Side-chain changes in a minibinder against a histidine phosphatase family protein

The site on this target, a histidine phosphatase family protein from Bacillota, poses a mixed chemical problem. It offers a β-strand with backbone groups available for hydrogen bonding, a nonpolar surface beside it, and charged residues around the margins. A binder has to cover the nonpolar groups without stranding polar ones away from water. All structures and binding effects described here were computed, not measured, and may be mistaken.

Target sequence: MEDTIIYLIRHAETVDENGIRNTSEDSQMINEKEILSVQGEEQSKKLSENIELNNLDTIWSSSYTRAKATAKYIANTNNLPLNLDSNLNERKLGNLTELGEFMKDKKTRDPSQEQLLDREFKTSDGESAEETRQRMNKFFDKILKEYEGKRIAVISHRRFHKIFLTKLVRSK

Starting 64-residue binder: MSITIEVEVDEDGAVIVRVSYPGLRPVKIVFIPTSPEDPEEVEEEIEEAVEYAREIMRLIEGRR

Computed backbone of the complex, before any changes:
Amino acid sequence: MEDTIIYLIRHAETVDENGIRNTSEDSQMINEKEILSVQGEEQSKKLSENIELNNLDTIWSSSYTRAKATAKYIANTNNLPLNLDSNLNERKLGNLTELGEFMKDKKTRDPSQEQLLDREFKTSDGESAEETRQRMNKFFDKILKEYEGKRIAVISHRRFHKIFLTKLVRSK
Amino acid sequence: MSITIEVEVDEDGAVIVRVSYPGLRPVKIVFIPTSPEDPEEVEEEIEEAVEYAREIMRLIEGRR
Repeated sequence: MEDTIIYLIRHAETVDENGIRNTSEDSQMINEKEILSVQGEEQSKKLSENIELNNLDTIWSSSYTRAKATAKYIANTNNLPLNLDSNLNERKLGNLTELGEFMKDKKTRDPSQEQLLDREFKTSDGESAEETRQRMNKFFDKILKEYEGKRIAVISHRRFHKIFLTKLVRSK
Repeated sequence: MSITIEVEVDEDGAVIVRVSYPGLRPVKIVFIPTSPEDPEEVEEEIEEAVEYAREIMRLIEGRR
């Protein structure tokens, strides 16, 4: 039985290179539709030429435009359909005003419980770090059951739980 | 008996994470950077690779 191989790929560069270009920062729809930059398109084409990605059994992507655009070249090269799974989507931050207030409040809270509160915190329209982790686990559980011994590409987002980086992630 | 996590960067800049656990079927996690020339990007890929490896490992153990 061959090993299961999962290729994890973050989406390529977007037009909002510094992450601050939309005047409607609270709009989830604008975030979902952010497109690749010209350099991001070139990065994606170069990715599709990587010989390691030449013999895939399946390819999966976040439903966000930037991830799909990154994945399309790889899918085409492999002659595979591109599968989407919203469990791979970037963590919804929701109301950025509420998030900003939470981050300021965080400095006055009891440090011994800060990690737990960060995992459970969410804005009125957002996700907690724990909810994001749980849906990612659902995706990988599905993949490991369905594609045992196969070669799987997964295009998603940089550390979408980064706001809640915890001692657990960096501890031994 | 131990869990082994091995991380390497190959000549093309890919970050390869191998997670081995005695008694479980092996899973290879290969992170392919979009900007391999940027050391900060590579470092962030390694951090993410370790986190994903730990989550996959928990799923594999849960299936036993």

In the starting model, binder Lys28, Val30 and Ile32, on its third strand, paired with the target's backbone at Thr4, Ile6 and Leu8. The binder's helix placed glutamates near target Arg10 and Arg158, and Tyr52, Ile56 and Leu59 against target Phe140. Every change below was made in the binder, starting from the best design so far.

Round 1 introduced Glu48Asp in the helix. Basically, it pushed predicted binding upward. Glu48 had rested against target Arg158, whereas Asp48 formed a salt bridge with target Arg159, and binder Tyr52 gained a hydrogen bond to the backbone of target His157. The shorter side chain probably fitted this basic loop better. The change was kept.

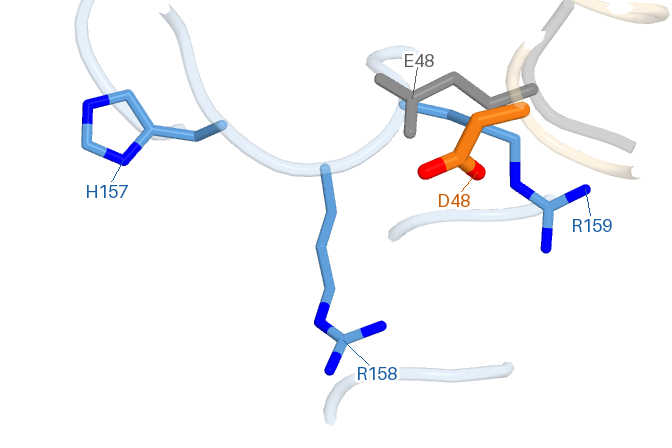
Glu48Asp near target His157, Arg158 and Arg159, with the old side chain in gray, the new one in orange and target residues in blue. The close-ups each come from a single predicted structure, whose polar contacts are dashed; the description keeps to bonds found in a majority of the models.

After round 2, Thr34Ile with Leu59Met, the binder showed a loss in predicted affinity. In the loop after the third strand, Ile34 turned glancing contacts into firmer ones with target Ala12 and Gln43. In the helix, Met59 met target Asn137 and Phe140, as leucine had. Binder Glu45 lost target Arg10 and Tyr52 lost its hydrogen bond, but neither change could be blamed separately. Both were dropped.

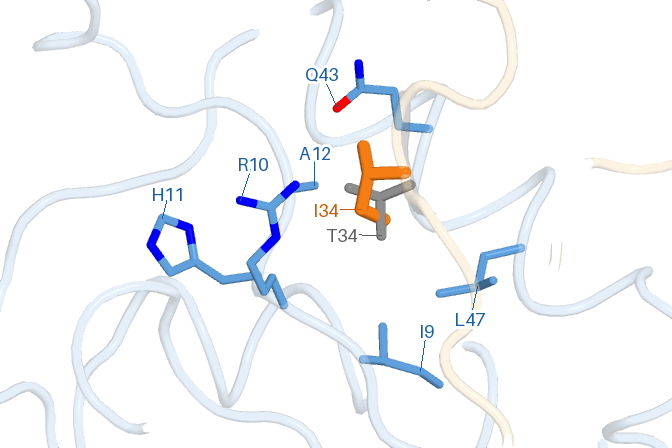
Thr34Ile among target Ile9, Ala12, Gln43 and Leu47.

The round 3 sequence, containing Glu41Asp, Glu47Asp and Glu51Asp, was predicted to bind more loosely. Along the helix, position 41 traded target Arg10 for Arg158, position 47 lost its salt bridge to Arg159, and position 51 withdrew from Arg159 and Ile163. Charge was conserved, so lost reach was the likely cost. The set was discarded.

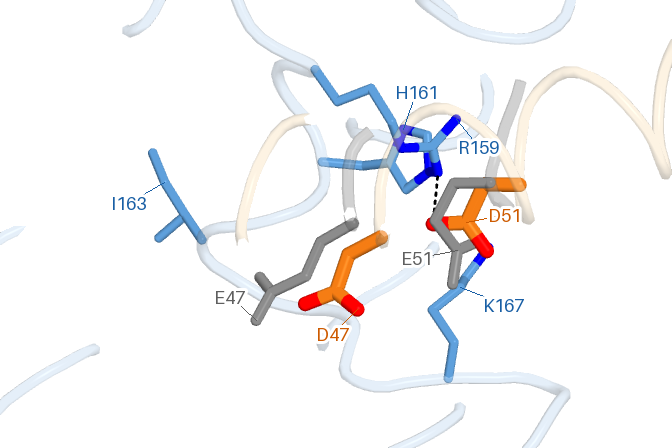
Glu51Asp and Glu47Asp with target Arg159, His161, Ile163 and Lys167.

Round 4 combined Glu41Gln and Asp48Asn, which left predicted binding essentially where it was. Both salt bridges disappeared: Gln41 lay against target Arg10, and Asn48 against His161. The binder shifted, and its Glu44 picked up Arg10, perhaps compensating. Neither charge appeared indispensable, but the amides were not adopted.

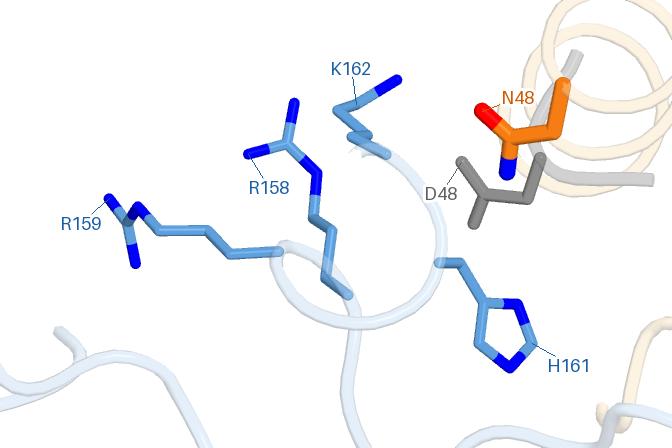
Asp48Asn near target Arg158, Arg159, His161 and Lys162.

After Asp48Trp in round 5, the binder showed a large loss in predicted affinity. The indole contacted target Arg10, Arg158 and His161 in place of the Arg159 salt bridge. The binder moved, and its Tyr52 parted from target Met136 and His157. Since asparagine had been tolerated, bulk seemed a likelier cause than lost charge. Asp48 stayed.

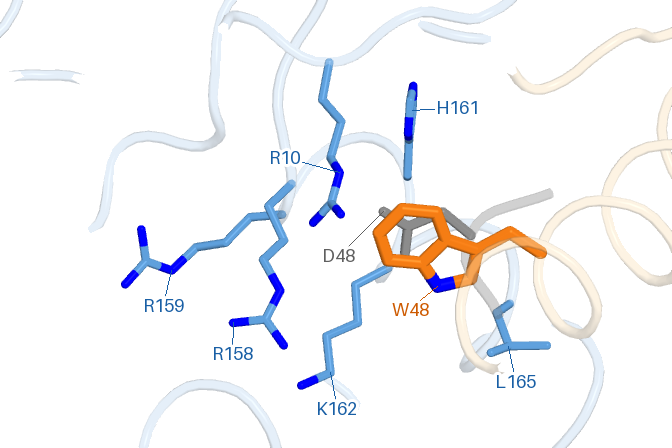
Asp48Trp among target Arg10, Arg158, Arg159 and His161.

The sequence containing Val7Gln, in round 6, bound more loosely in the prediction and was rejected. Neither residue at this first-strand position made lasting contact with the target, although binder Tyr52 again lost its hydrogen bond. The contacts explained little, but valine favors β-strands and may have supported the binder's own fold.

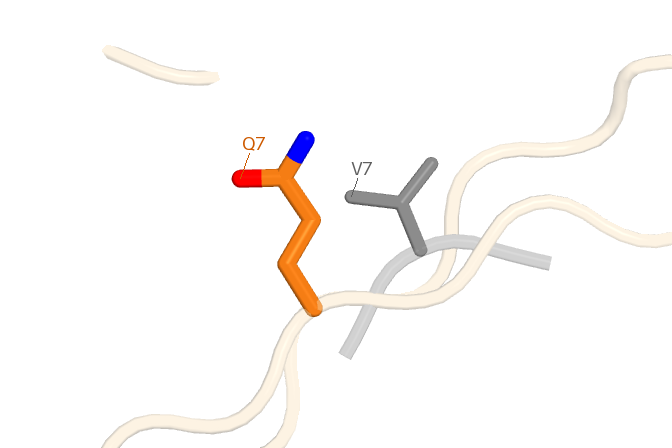
Val7Gln, with no target residue close enough to be drawn.

In round 7, Val30Ala and Glu44Lys together pushed predicted binding sharply downward. Val30 had covered target Tyr7 and hydrogen-bonded to the backbone of Ile6 and Leu8, while Ala30 only grazed Leu8. In the helix, Lys44 lost the salt bridge to target Arg158. The binder shifted, giving up contacts with target Gln43, Leu53 and Leu144. A weakened strand and a positive charge facing arginines were both plausible causes, and neither change was kept.

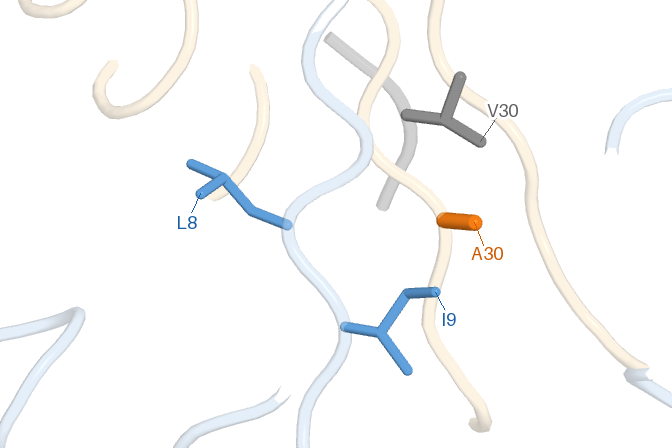
Val30Ala near target Leu8 and Ile9, with the old binder laid onto the new pose.

After round 8, Asp12Glu with Glu41Asp, predicted affinity fell below that of the best design so far. Glu12, in a loop previously clear of the target, just brushed target Asn50. Asp41 lost the salt bridge to target Arg10, and binder Glu45 also left that arginine. As in round 3, position 41 may have been too short, though it was not tested alone. The pair was dropped.

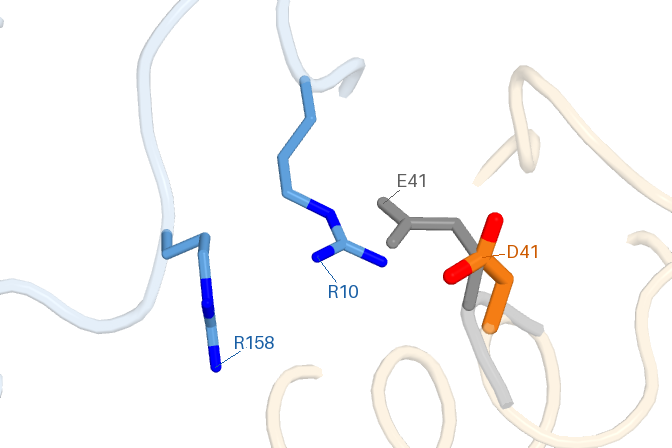
Glu41Asp beside target Arg10 and Arg158.

The round 9 sequence, containing Lys28Arg, Ile29Leu and Glu44Asp, was predicted to bind more tightly. On the third strand, Arg28 retained the backbone pairing and the salt bridge to target Asp3, while Leu29 reached target Ile6 as well as Leu8. Asp44 bridged to target Arg10 in addition to Arg158, and binder Asp48 gained a hydrogen bond to target His161. Better nonpolar fit and charge pairing may both have contributed. All three changes were carried forward.

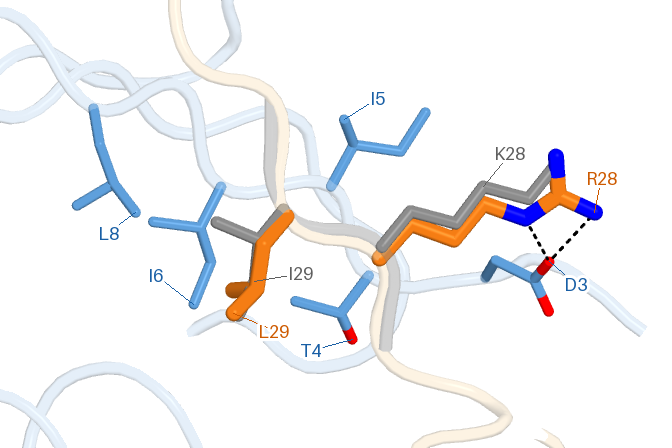
Lys28Arg and Ile29Leu along target Asp3, Thr4, Ile5, Ile6 and Leu8.

Round 10 brought Asp44Trp, Arg58Glu and Leu59Tyr into the helix, and these pushed predicted binding downward. Trp44 leaned on target Arg158 but gave up the salt bridges, and Tyr59 lost target Phe140. Glu58 removed a positive charge near target Arg133 without forming a stable contact. Any relief of repulsion was apparently outweighed, and the set was rejected.

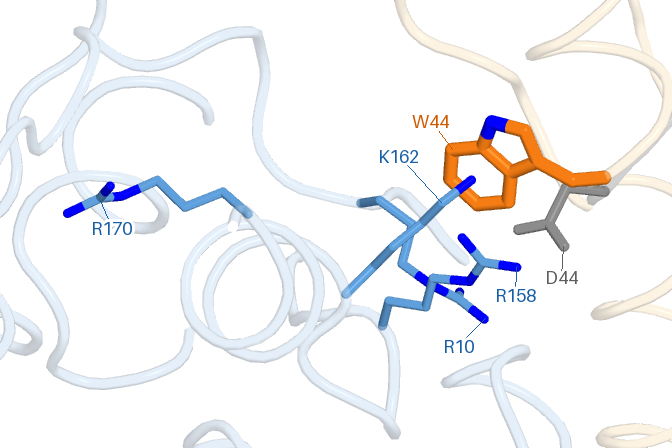
Asp44Trp with target Arg10, Arg158, Lys162 and Arg170.

After Ser2Gly in round 11, predicted affinity was about level with the best design so far. Neither residue engaged the target from this position near the binder's N-terminus. Binder Asp48 lost its hydrogen bond to target His161 at no evident cost. Serine was retained.

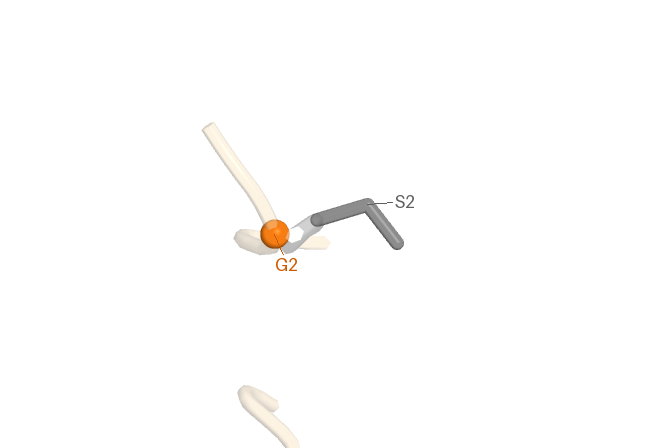
Ser2Gly, with no target residue near enough to appear.

The sequence containing Ile5Val, Thr34Ile and Asp38Asn, in round 12, bound with much the same predicted tightness. Position 5, on the first strand, stayed clear of the target, and position 38, in a loop, lost only a faint contact with target Lys172. Ile34 added target Gln43 to its contact with Ala12, while binder Asp44 lost target Arg10. Gains and losses may have cancelled, and none of the changes was kept.

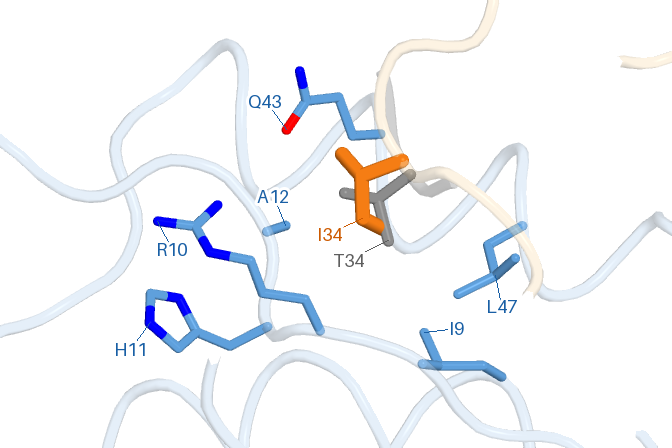
Thr34Ile beside target Ile9, Ala12, Gln43 and Leu47.

Round 13 paired Thr34Ile with Ile56Phe, which pushed predicted binding upward. Ile34 contacted target Ile9 and Gln43 as well as Ala12. In the helix, Ile56 had reached only target Phe140, whereas the phenyl ring spanned Ile6, Phe140 and Leu144. Fuller coverage of this nonpolar patch was a reasonable explanation, especially as Thr34Ile had brought no net gain in other combinations, but Ile56Phe was not tested alone. Both were carried forward.

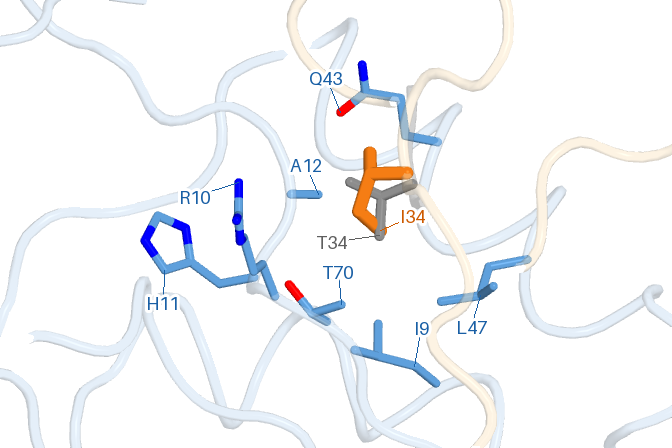
Thr34Ile with target Ile9, Ala12, Gln43 and Thr70.

After round 14, Arg25Met with Glu55Gln, the binder showed lower predicted affinity. In the loop before the third strand, Met25 stayed near target Glu2 and Glu148 but lost arginine's hydrogen bond to the Glu2 backbone. In the helix, Gln55 lost the salt bridge to target Arg133 and the hydrogen bond to Asn137. Weaker polar pairing may have been responsible, and both changes were dropped.

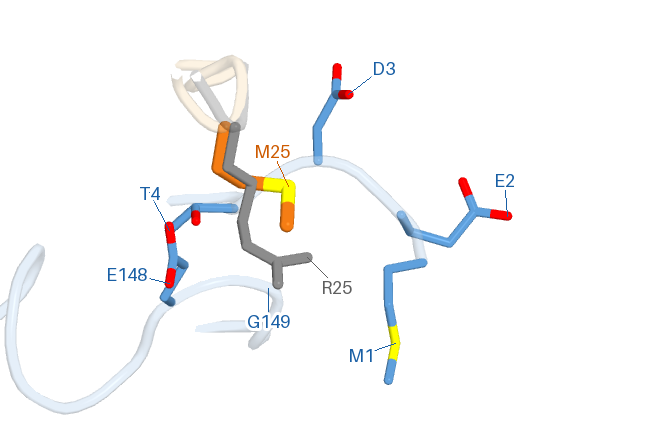
Arg25Met near target Met1, Glu2, Asp3 and Glu148.

The round 15 sequence, containing Phe31Met, Glu47Met and Glu55Leu, was predicted to bind about as tightly as the best design so far. Met31 preserved the strand's contact with target Leu8, while Met47 gave up salt bridges to target Lys162 and Lys167. Leu55 exchanged its polar bonds for contact with target Asn137 and Phe140, and binder Leu59 regained Phe140. Nonpolar contact may have offset the lost charges. The set was not adopted.

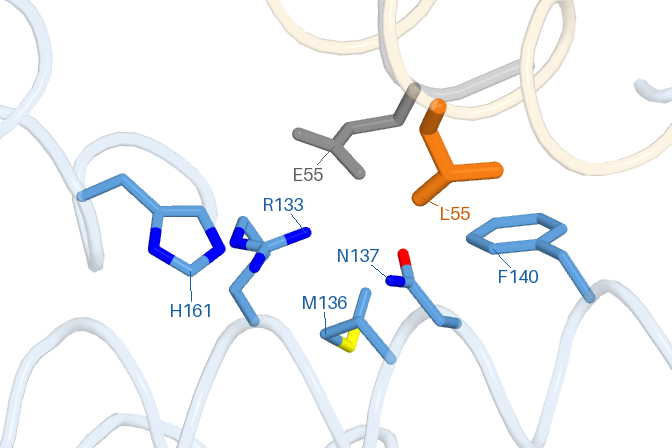
Glu55Leu among target Arg133, Met136, Asn137 and Phe140.

In round 16, Leu59Met and Ile60Val pushed predicted binding downward. Near the end of the helix, position 59 traded target Leu144 for Phe140, while neither residue at position 60 held a stable contact. Binder Phe56 lost target Phe140, and binder Arg63 lost its salt bridge to target Glu148. Methionine may have displaced the neighboring ring, although valine could also have contributed. Both were rejected.

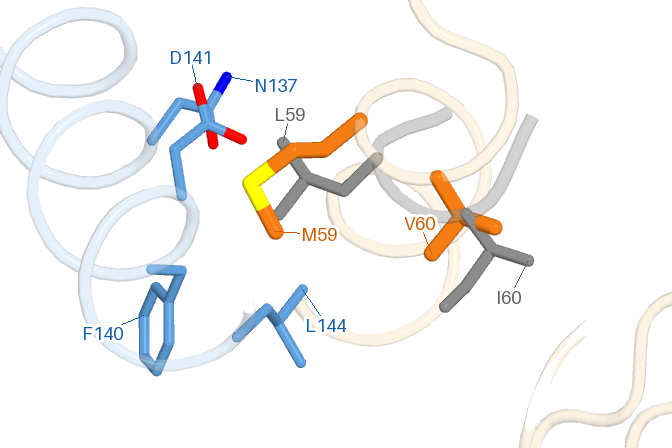
Leu59Met and Ile60Val near target Asn137, Phe140, Asp141 and Leu144.

The best design overall came from round 13 and carried Lys28Arg, Ile29Leu, Thr34Ile, Glu44Asp, Glu48Asp and Ile56Phe. It was predicted to bind far better than the starting design, with a confidently modelled interface.

Final sequence: MSITIEVEVDEDGAVIVRVSYPGLRPVRLVFIPISPEDPEEVEDEIEDAVEYAREFMRLIEGRR

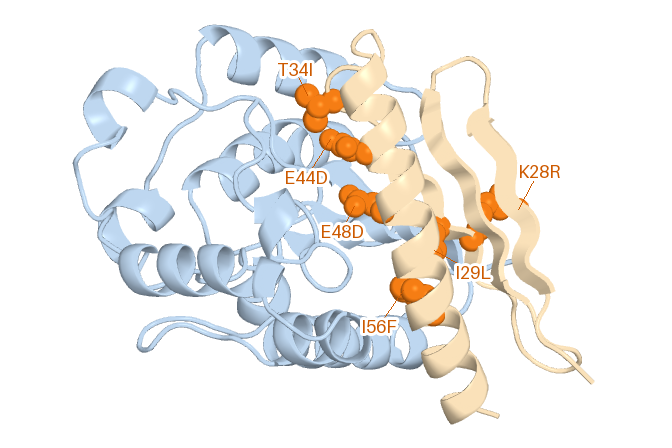
The whole final complex, with the target in pale blue, the binder in pale orange and the side chains that differ from the start as orange spheres.

Overall, the predictions favored a binder whose residues 28 to 32 paired with the target's strand, with Leu29, Val30 and Ile32 covering its nonpolar side chains and Ile34 extending that contact. They favored aromatic Tyr52 and Phe56, followed by Leu59, over target Ile6, Leu8, Met136, Phe140 and Leu144. Facing the basic region around target Arg10, Arg158 and Lys162, they favored short aspartates at binder positions 44 and 48, with glutamate retained at 41, 45, 47 and 51. Arginines at binder positions 25 and 28 suited the target's acidic N-terminus, while position 55 accepted either glutamate or, in combination, leucine.

The clearest changes to avoid were tryptophan at binder position 48 and glutamine at position 7, each unfavorable alone. The predictions also disfavored alanine at 30, aspartate at 41, lysine or tryptophan at 44, and methionine or tyrosine at 59, although each of these was seen only alongside other changes.